# Designing a nanobody against a Microvirga DUF6894 protein

The target is a DUF6894 domain-containing protein from Microvirga, possibly one domain of the full protein. Its binding site consists mostly of strands and loops, with one helical residue.

Target sequence: MAHCYFDVLNGKQVMRDDEGSEFDSLDTAVQGVARSAAEIGTDRLAKSDTSHVVIVVRDEQDQRACTVTASMKIDWHDQSPQTYHLWSA

Starting nanobody: QVQLQESGGGLVQAGGSLRLSCAASGTTSNILVTGWYRQAPGKEREFVATISNTDIIEYADSVKGRFTISRDNAKNTVYLQMNSLKPEDTAVYYCAVFMLAPSPSGGLEEYWGQGTQVTVSS

The two are predicted to dock like this:
């Protein structure tokens, strides 16, 4: 069992985790955090052409165990996805 | 510790341009994101633009196409080029830095500048 704290930077603000959560292991916590970073990044990308999410995992001694970064970018090439028609594919 | 100095604010006519600068000093190697935020009188502070240490850029919808954020790593300075300014852009503009704590202990930290006034007259 590992008790971990997760600070989140969602591209434009920081949210500190003062409560933490319990996990079977640190590895399990990191895998869950990686999925969460990707999900947050995908949700933000739905409203913007870019996302940059950083999650810092801290242990019970307030030591940084890892930093997870998810960055995504949509590069448009002179077309809107809403104007794409199946007949042109 | 990181200290931020904003400059470049002022009075400009609608349709005009200004360039804001945010110079960072101190322990800057752990900076993850630098951004610009603004607060008009009687309103909450709102996001304007951010740039990450890997050059991922995000803008508020209200400034897209008019404002451009950029970074000069050699000078530890982030710029906000503001074009086609509107009276609605009138606010105090703040630079903020989000970073890893300098010590191995601790998580994310944020530091704010004192702000620079931008006034856009009709």

Numbering is sequential along each chain, with no antibody scheme. The binder's CDR1 and framework meet target Leu9 and Lys12, CDR2 lies by target His52, and CDR3 reaches target Asp62 and Arg64.

All structures and binding effects here are computed, and only experiments could confirm them. Each round mutates the parent sequence, the best binder so far, which changes only where stated.

## Round 1: I57P/E58R

The predicted effect of I57P/E58R on affinity is strongly detrimental. In the parent, Ile57 makes a backbone hydrogen bond to target Thr50, and Glu58 forms a salt bridge with target Arg44. The variant has no reliable bound structure. Proline lacks an amide hydrogen and arginine would face a like charge, so either could be responsible.

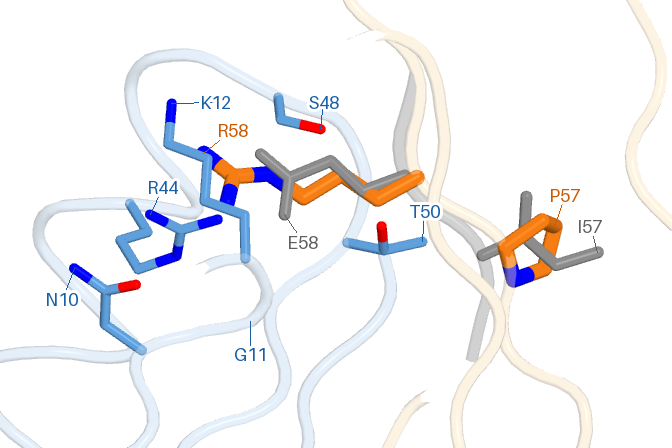
I57P/E58R laid onto the parent's pose near target Arg44, Ser48 and Thr50, with old side chains gray, new ones orange and target residues blue. Dashes in these pictures mark polar contacts in a single prediction; the text follows the consensus of the predictions, so the two can differ.

## Round 2: L100M

Put simply, L100M is predicted to make this binder stick far less tightly. Leu100 in CDR3 rests against target Arg64, whereas the methionine variant cannot be placed with confidence. That contact hardly explains so large a loss.

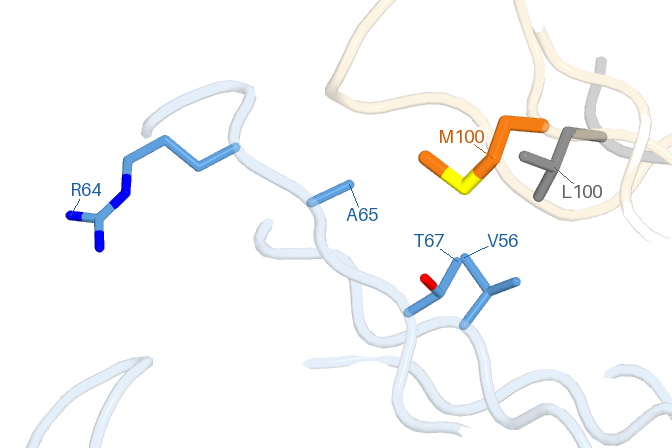
L100M beside target Val56, Arg64 and Thr67.

## Round 3: V33L/P104Y

The V33L/P104Y variant is expected to bind much less avidly than the parent sequence. Binder Val33 lies against target Leu9, and binder Pro104 hydrogen-bonds to target Arg64, backbone to backbone. Larger residues may crowd these spots, but the variant's placement is too uncertain to tell.

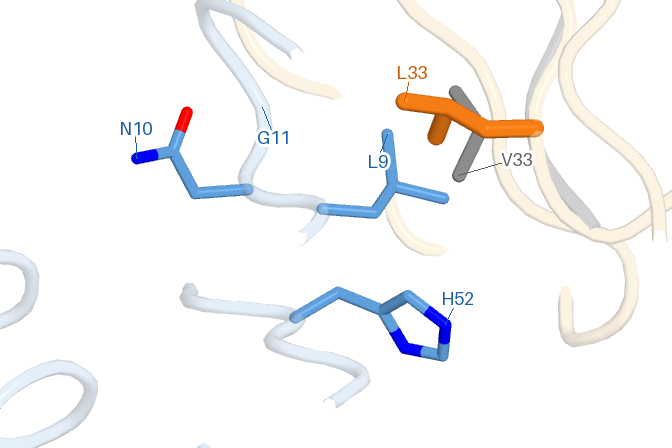
V33L beside target Leu9, Gly11 and His52.

## Round 4: V33T/T54E

The computed effect of V33T/T54E on affinity is beneficial, and both mutations enter the parent sequence. Binder position 33 trades packing against target Leu9 for light contact with Leu9, Gly11 and His52. In CDR2, position 54 grazes target Ser71 instead of His52. Greater polarity may suit these surroundings, though such faint contacts explain little.

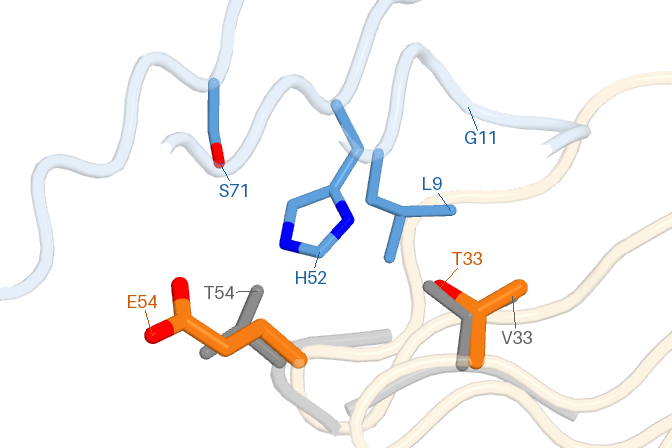
V33T/T54E with target Leu9, Gly11, His52 and Ser71.

## Round 5: L100S

In short, L100S is predicted to loosen binding greatly. No trustworthy complex emerges. Serine may be too short to replace the binder leucine's packing against target Arg64.

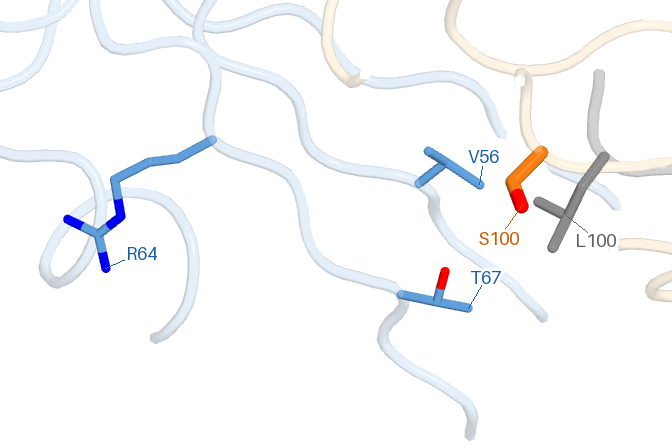
L100S near target Val56, Arg64 and Thr67.

## Round 6: L100M/L108V

The L100M/L108V variant is expected to bind far less avidly than its parent. Binder Met100 still meets target Arg64. Binder Val108 keeps the backbone bonds to target Asp7 and Arg16 but loses leucine's packing against Val8 and Leu9. Binder Thr50 and Phe98 also leave target Lys12. Reduced hydrophobic coverage may hurt, although L100M is already costly alone.

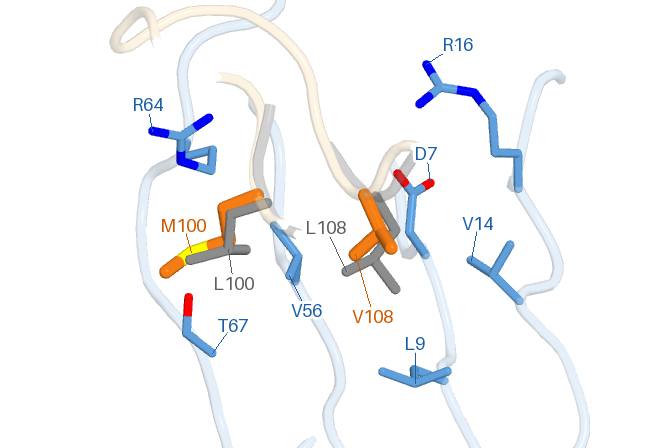
L100M/L108V among target Asp7, Leu9, Val14, Val56 and Arg64.

## Round 7: I56V/L108S

The modelled effect of I56V/L108S on affinity is severely detrimental. The parent's Ile56 contacts target Thr50 and His52, while its Leu108 covers target Val8, Leu9, Val14 and Val56. The variant finds no dependable orientation, plausibly because small, polar serine cannot cover that hydrophobic patch.

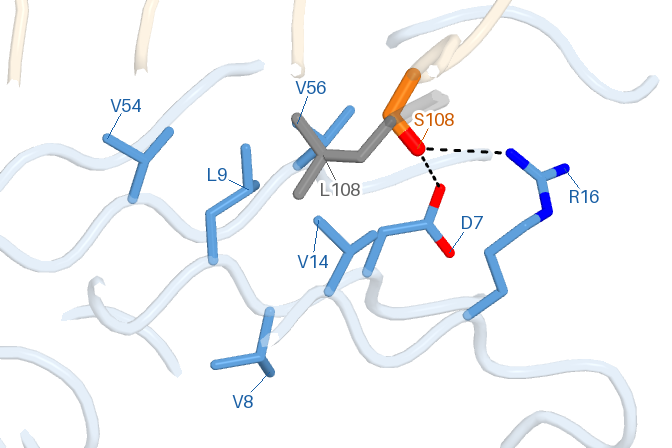
L108S with target Val8, Leu9, Val14 and Val56.

## Round 8: E54K/S105N

Put simply, E54K/S105N is predicted to make the binder stick less tightly. Binder Lys54 lies against target His52, where glutamate grazed Ser71. In CDR3, Asn105, like serine, only skims the target loop around Asp62. The charge reversal may be unfavorable, but the pair cannot be separated.

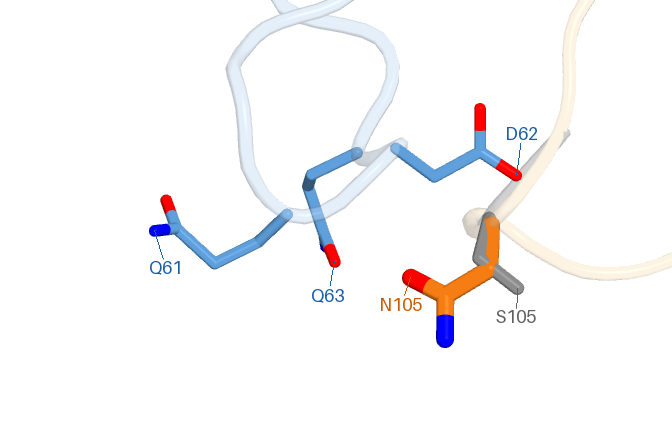
S105N beside target Gln61, Asp62 and Gln63.

## Round 9: S105R/G106Q

The S105R/G106Q variant is expected to bind much less avidly than the parent sequence. Binder Arg105 stays peripheral, but position 106 loses its backbone bond to target Asp62, and binder Leu108 loses its bond to target Asp7. Glycine may permit a turn that other residues strain.

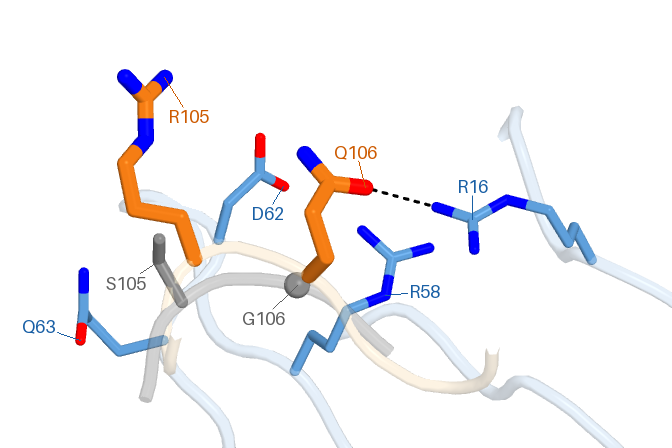
S105R/G106Q near target Arg58, Asp62 and Gln63.

## Round 10: S105T/G106S

The predicted effect of S105T/G106S on affinity is strongly detrimental. Binder Thr105 only brushes the target, and binder Ser106 preserves the backbone bonds to target Asp62 and Arg64. The contacts leave the loss unexplained, though glycine is again replaced.

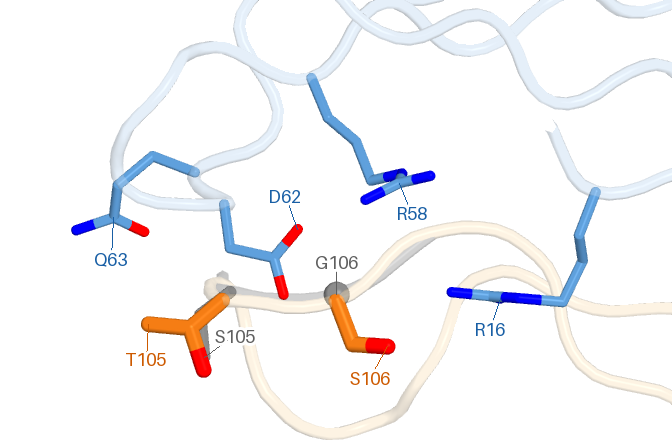
S105T/G106S near target Arg58, Asp62 and Gln63.

## Round 11: L32F/S105G

In plain terms, L32F/S105G is predicted to weaken the binder's hold. In CDR1, Phe32 keeps leucine's contact with target Val54 but exchanges Leu9 for Thr67. Binder Gly105 remains marginal, and binder Phe98 loses target Gln13. A poorly fitting ring or a floppier CDR3 could be the cause.

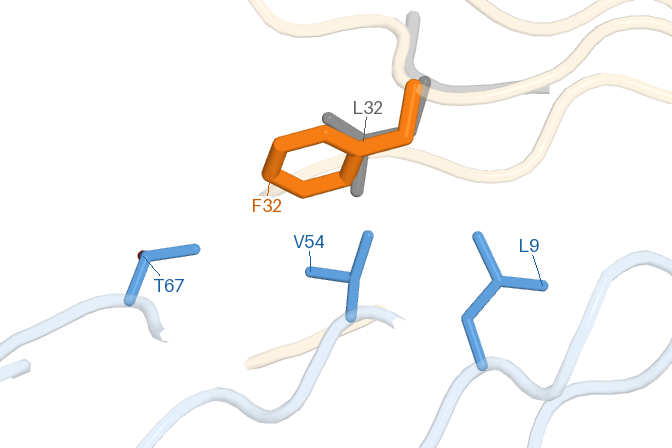
L32F with target Leu9, Val54 and Thr67.

## Round 12: P104E/G107I

The P104E/G107I variant is expected to bind far less avidly than its parent. There, Pro104 bonds to the backbone of target Arg64, and Gly107 lightly touches target Asp7, Arg16 and Arg58, among others. The new complex is unreliable, so lost rigidity and added bulk are only candidate explanations.

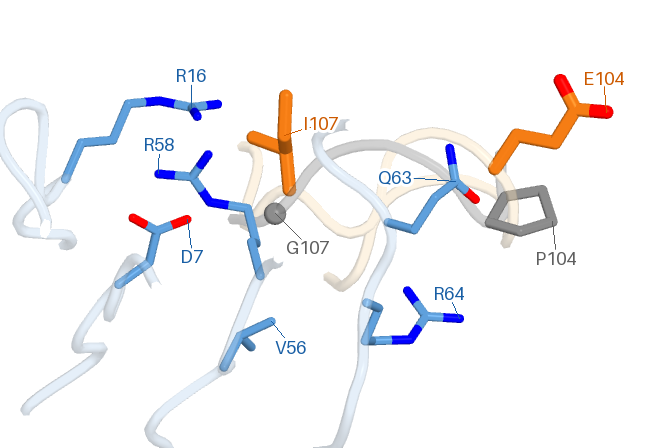
P104E/G107I among target Asp7, Arg16, Arg58 and Arg64.

## Round 13: E54D

The computed effect of E54D on affinity is beneficial, and it joins the parent sequence. Where glutamate merely grazed target Ser71, binder Asp54 hydrogen-bonds to it, and binder Ile56 now packs there too. Charge is unchanged, so the shorter side chain probably positions its carboxylate better.

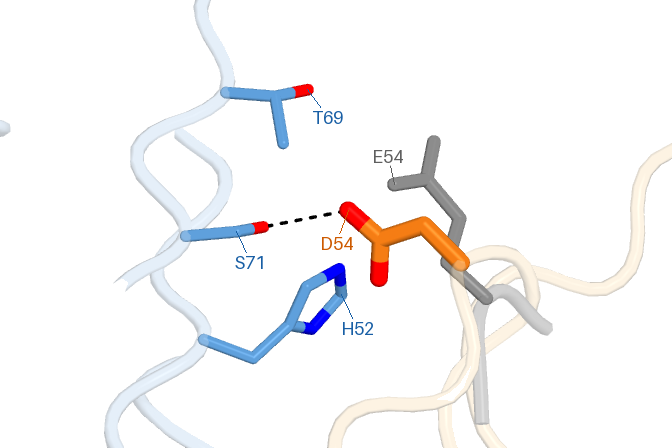
E54D beside target His52, Thr69 and Ser71.

## Round 14: I57V/F98M

Put simply, I57V/F98M is predicted to make the binder stick less tightly. Binder Val57 retains the backbone bond to target Thr50. In CDR3, Met98 keeps target Leu9 and Val14 but loses Lys12, suggesting that the broad aromatic ring covers this surface better.

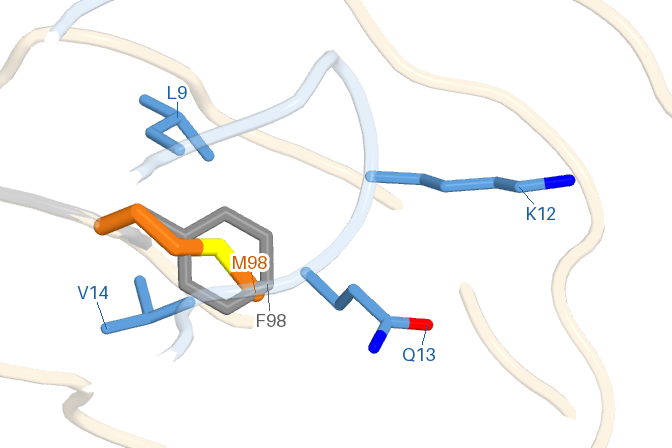
F98M with target Leu9, Lys12 and Val14.

## Round 15: I56V

The I56V variant is expected to bind less avidly than the parent sequence. Binder Val56 keeps target Thr50 and His52 and gains Ser51, but no longer reaches Ser71. Spanning both target strands appears to need a longer side chain.

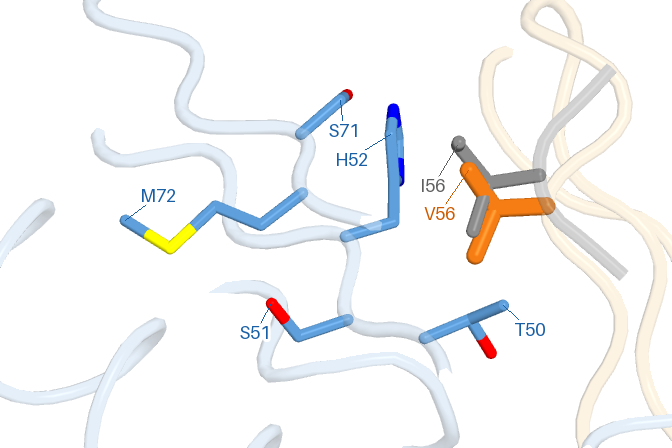
I56V near target Thr50, Ser51, His52 and Ser71.

## Round 16: S52D/P104W

The modelled effect of S52D/P104W on affinity is severely detrimental. Binder Asp52 adds a hydrogen bond to the existing contact with target His52. However, binder Trp104 loses the backbone bond to target Arg64, and binder Asp54 loses its bond to target Ser71. A new bond need not offset disruption elsewhere.

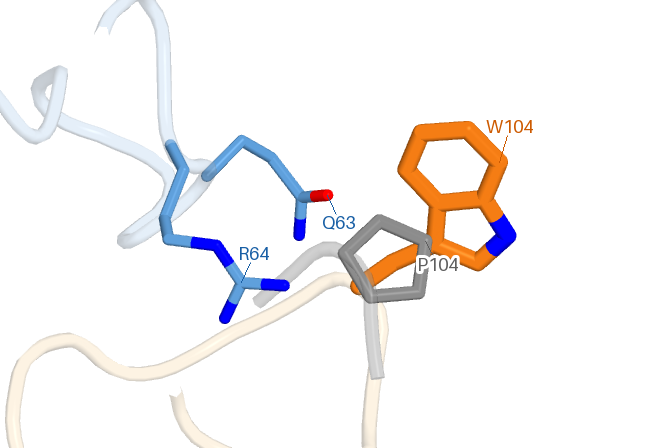
P104W beside target Gln63 and Arg64.

## Round 17: D54T/P102V

In short, D54T/P102V is predicted to loosen binding greatly. Binder Thr54 gives up the hydrogen bond to target Ser71 and only brushes His52, while binder Ile56 also leaves Ser71. Binder position 102 has no stable target contact before or after, although its proline may help shape CDR3.

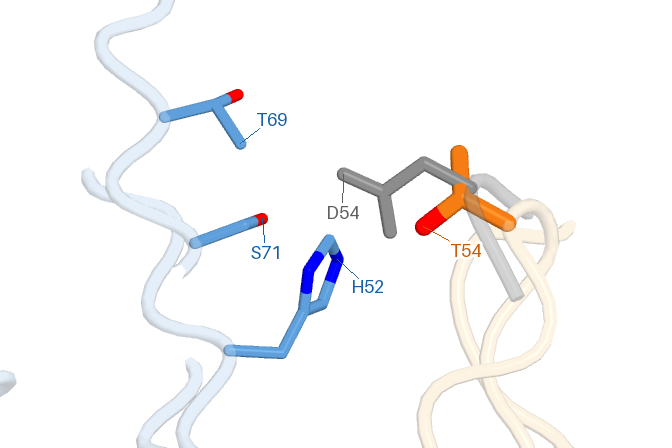
D54T beside target His52, Thr69 and Ser71.

## Round 18: I56L/L100E

The I56L/L100E variant is expected to bind more avidly, and it becomes the parent sequence. Binder Leu56 keeps target Thr50, His52 and Ser71 and adds Lys73. Binder position 100 leaves target Arg64 to pack against Val56 and Thr67, hydrogen-bonding to the latter. The backbone of binder Ser105 also gains a bond to target Arg64. Both wider packing and new bonds could contribute, as neither mutation is tested alone.

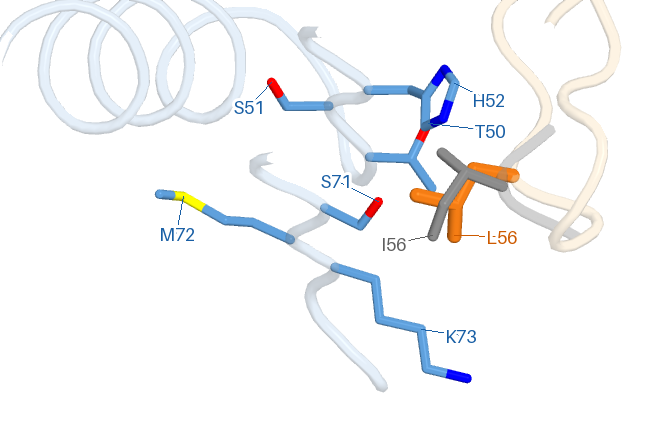
I56L with target Thr50, His52, Ser71 and Lys73.

## Round 19: G106V

The predicted effect of G106V on affinity is strongly detrimental. Binder Val106 keeps its backbone bond to target Arg64 but loses those to Asp62, and binder Ser105 loses its bond to Arg64. This single mutation supports the inference that the turn needs glycine.

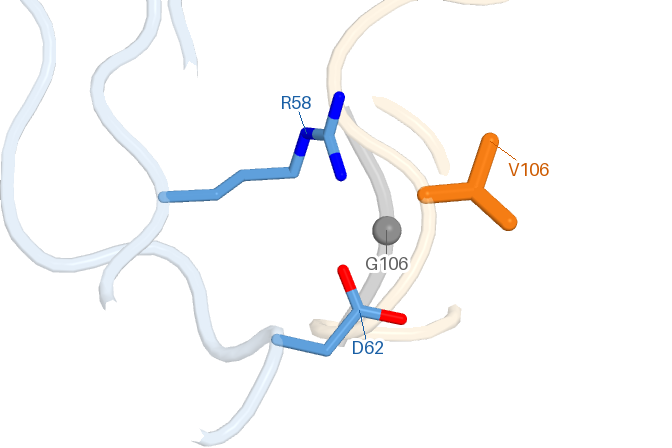
G106V near target Arg58 and Asp62.

## The resulting design

The best design comes from round 18. It carries V33T/T54D/I56L/L100E relative to the start and is predicted to bind far better, with a confidently modelled interface.

Final sequence: QVQLQESGGGLVQAGGSLRLSCAASGTTSNILTTGWYRQAPGKEREFVATISNDDLIEYADSVKGRFTISRDNAKNTVYLQMNSLKPEDTAVYYCAVFMEAPSPSGGLEEYWGQGTQVTVSS

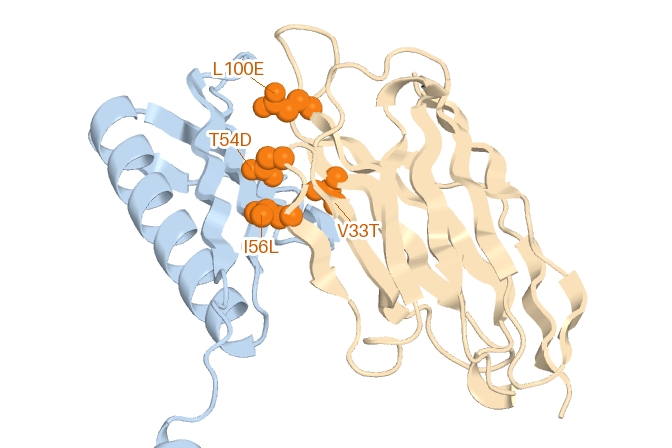
The final complex, with the target pale blue, the binder pale orange and side chains that differ from the start as orange spheres.

## What this target wants

The predictions favor substantial hydrophobic side chains around target Leu9 and Val14, supplied by binder Leu32, Phe98 and Leu108. They also favor a CDR3 backbone that bonds to target Asp62 and Arg64, with binder Pro104, Gly106 and Gly107 retained. The evidence is clearest for Gly106.

In CDR2, they favor a short acid at 54 for target Ser71, a long aliphatic residue at 56, and Glu58 opposite target Arg44. Binder Thr33 and Glu100 offer hydrogen bonds to target His52 and Thr67, respectively, though each arrives with another mutation.

The changes they disfavor are replacing binder Gly106, shortening position 56, and placing methionine or serine at 100. Paired mutations also caution against shrinking Leu108, replacing Pro104, or putting positive charge at binder positions 54 and 58.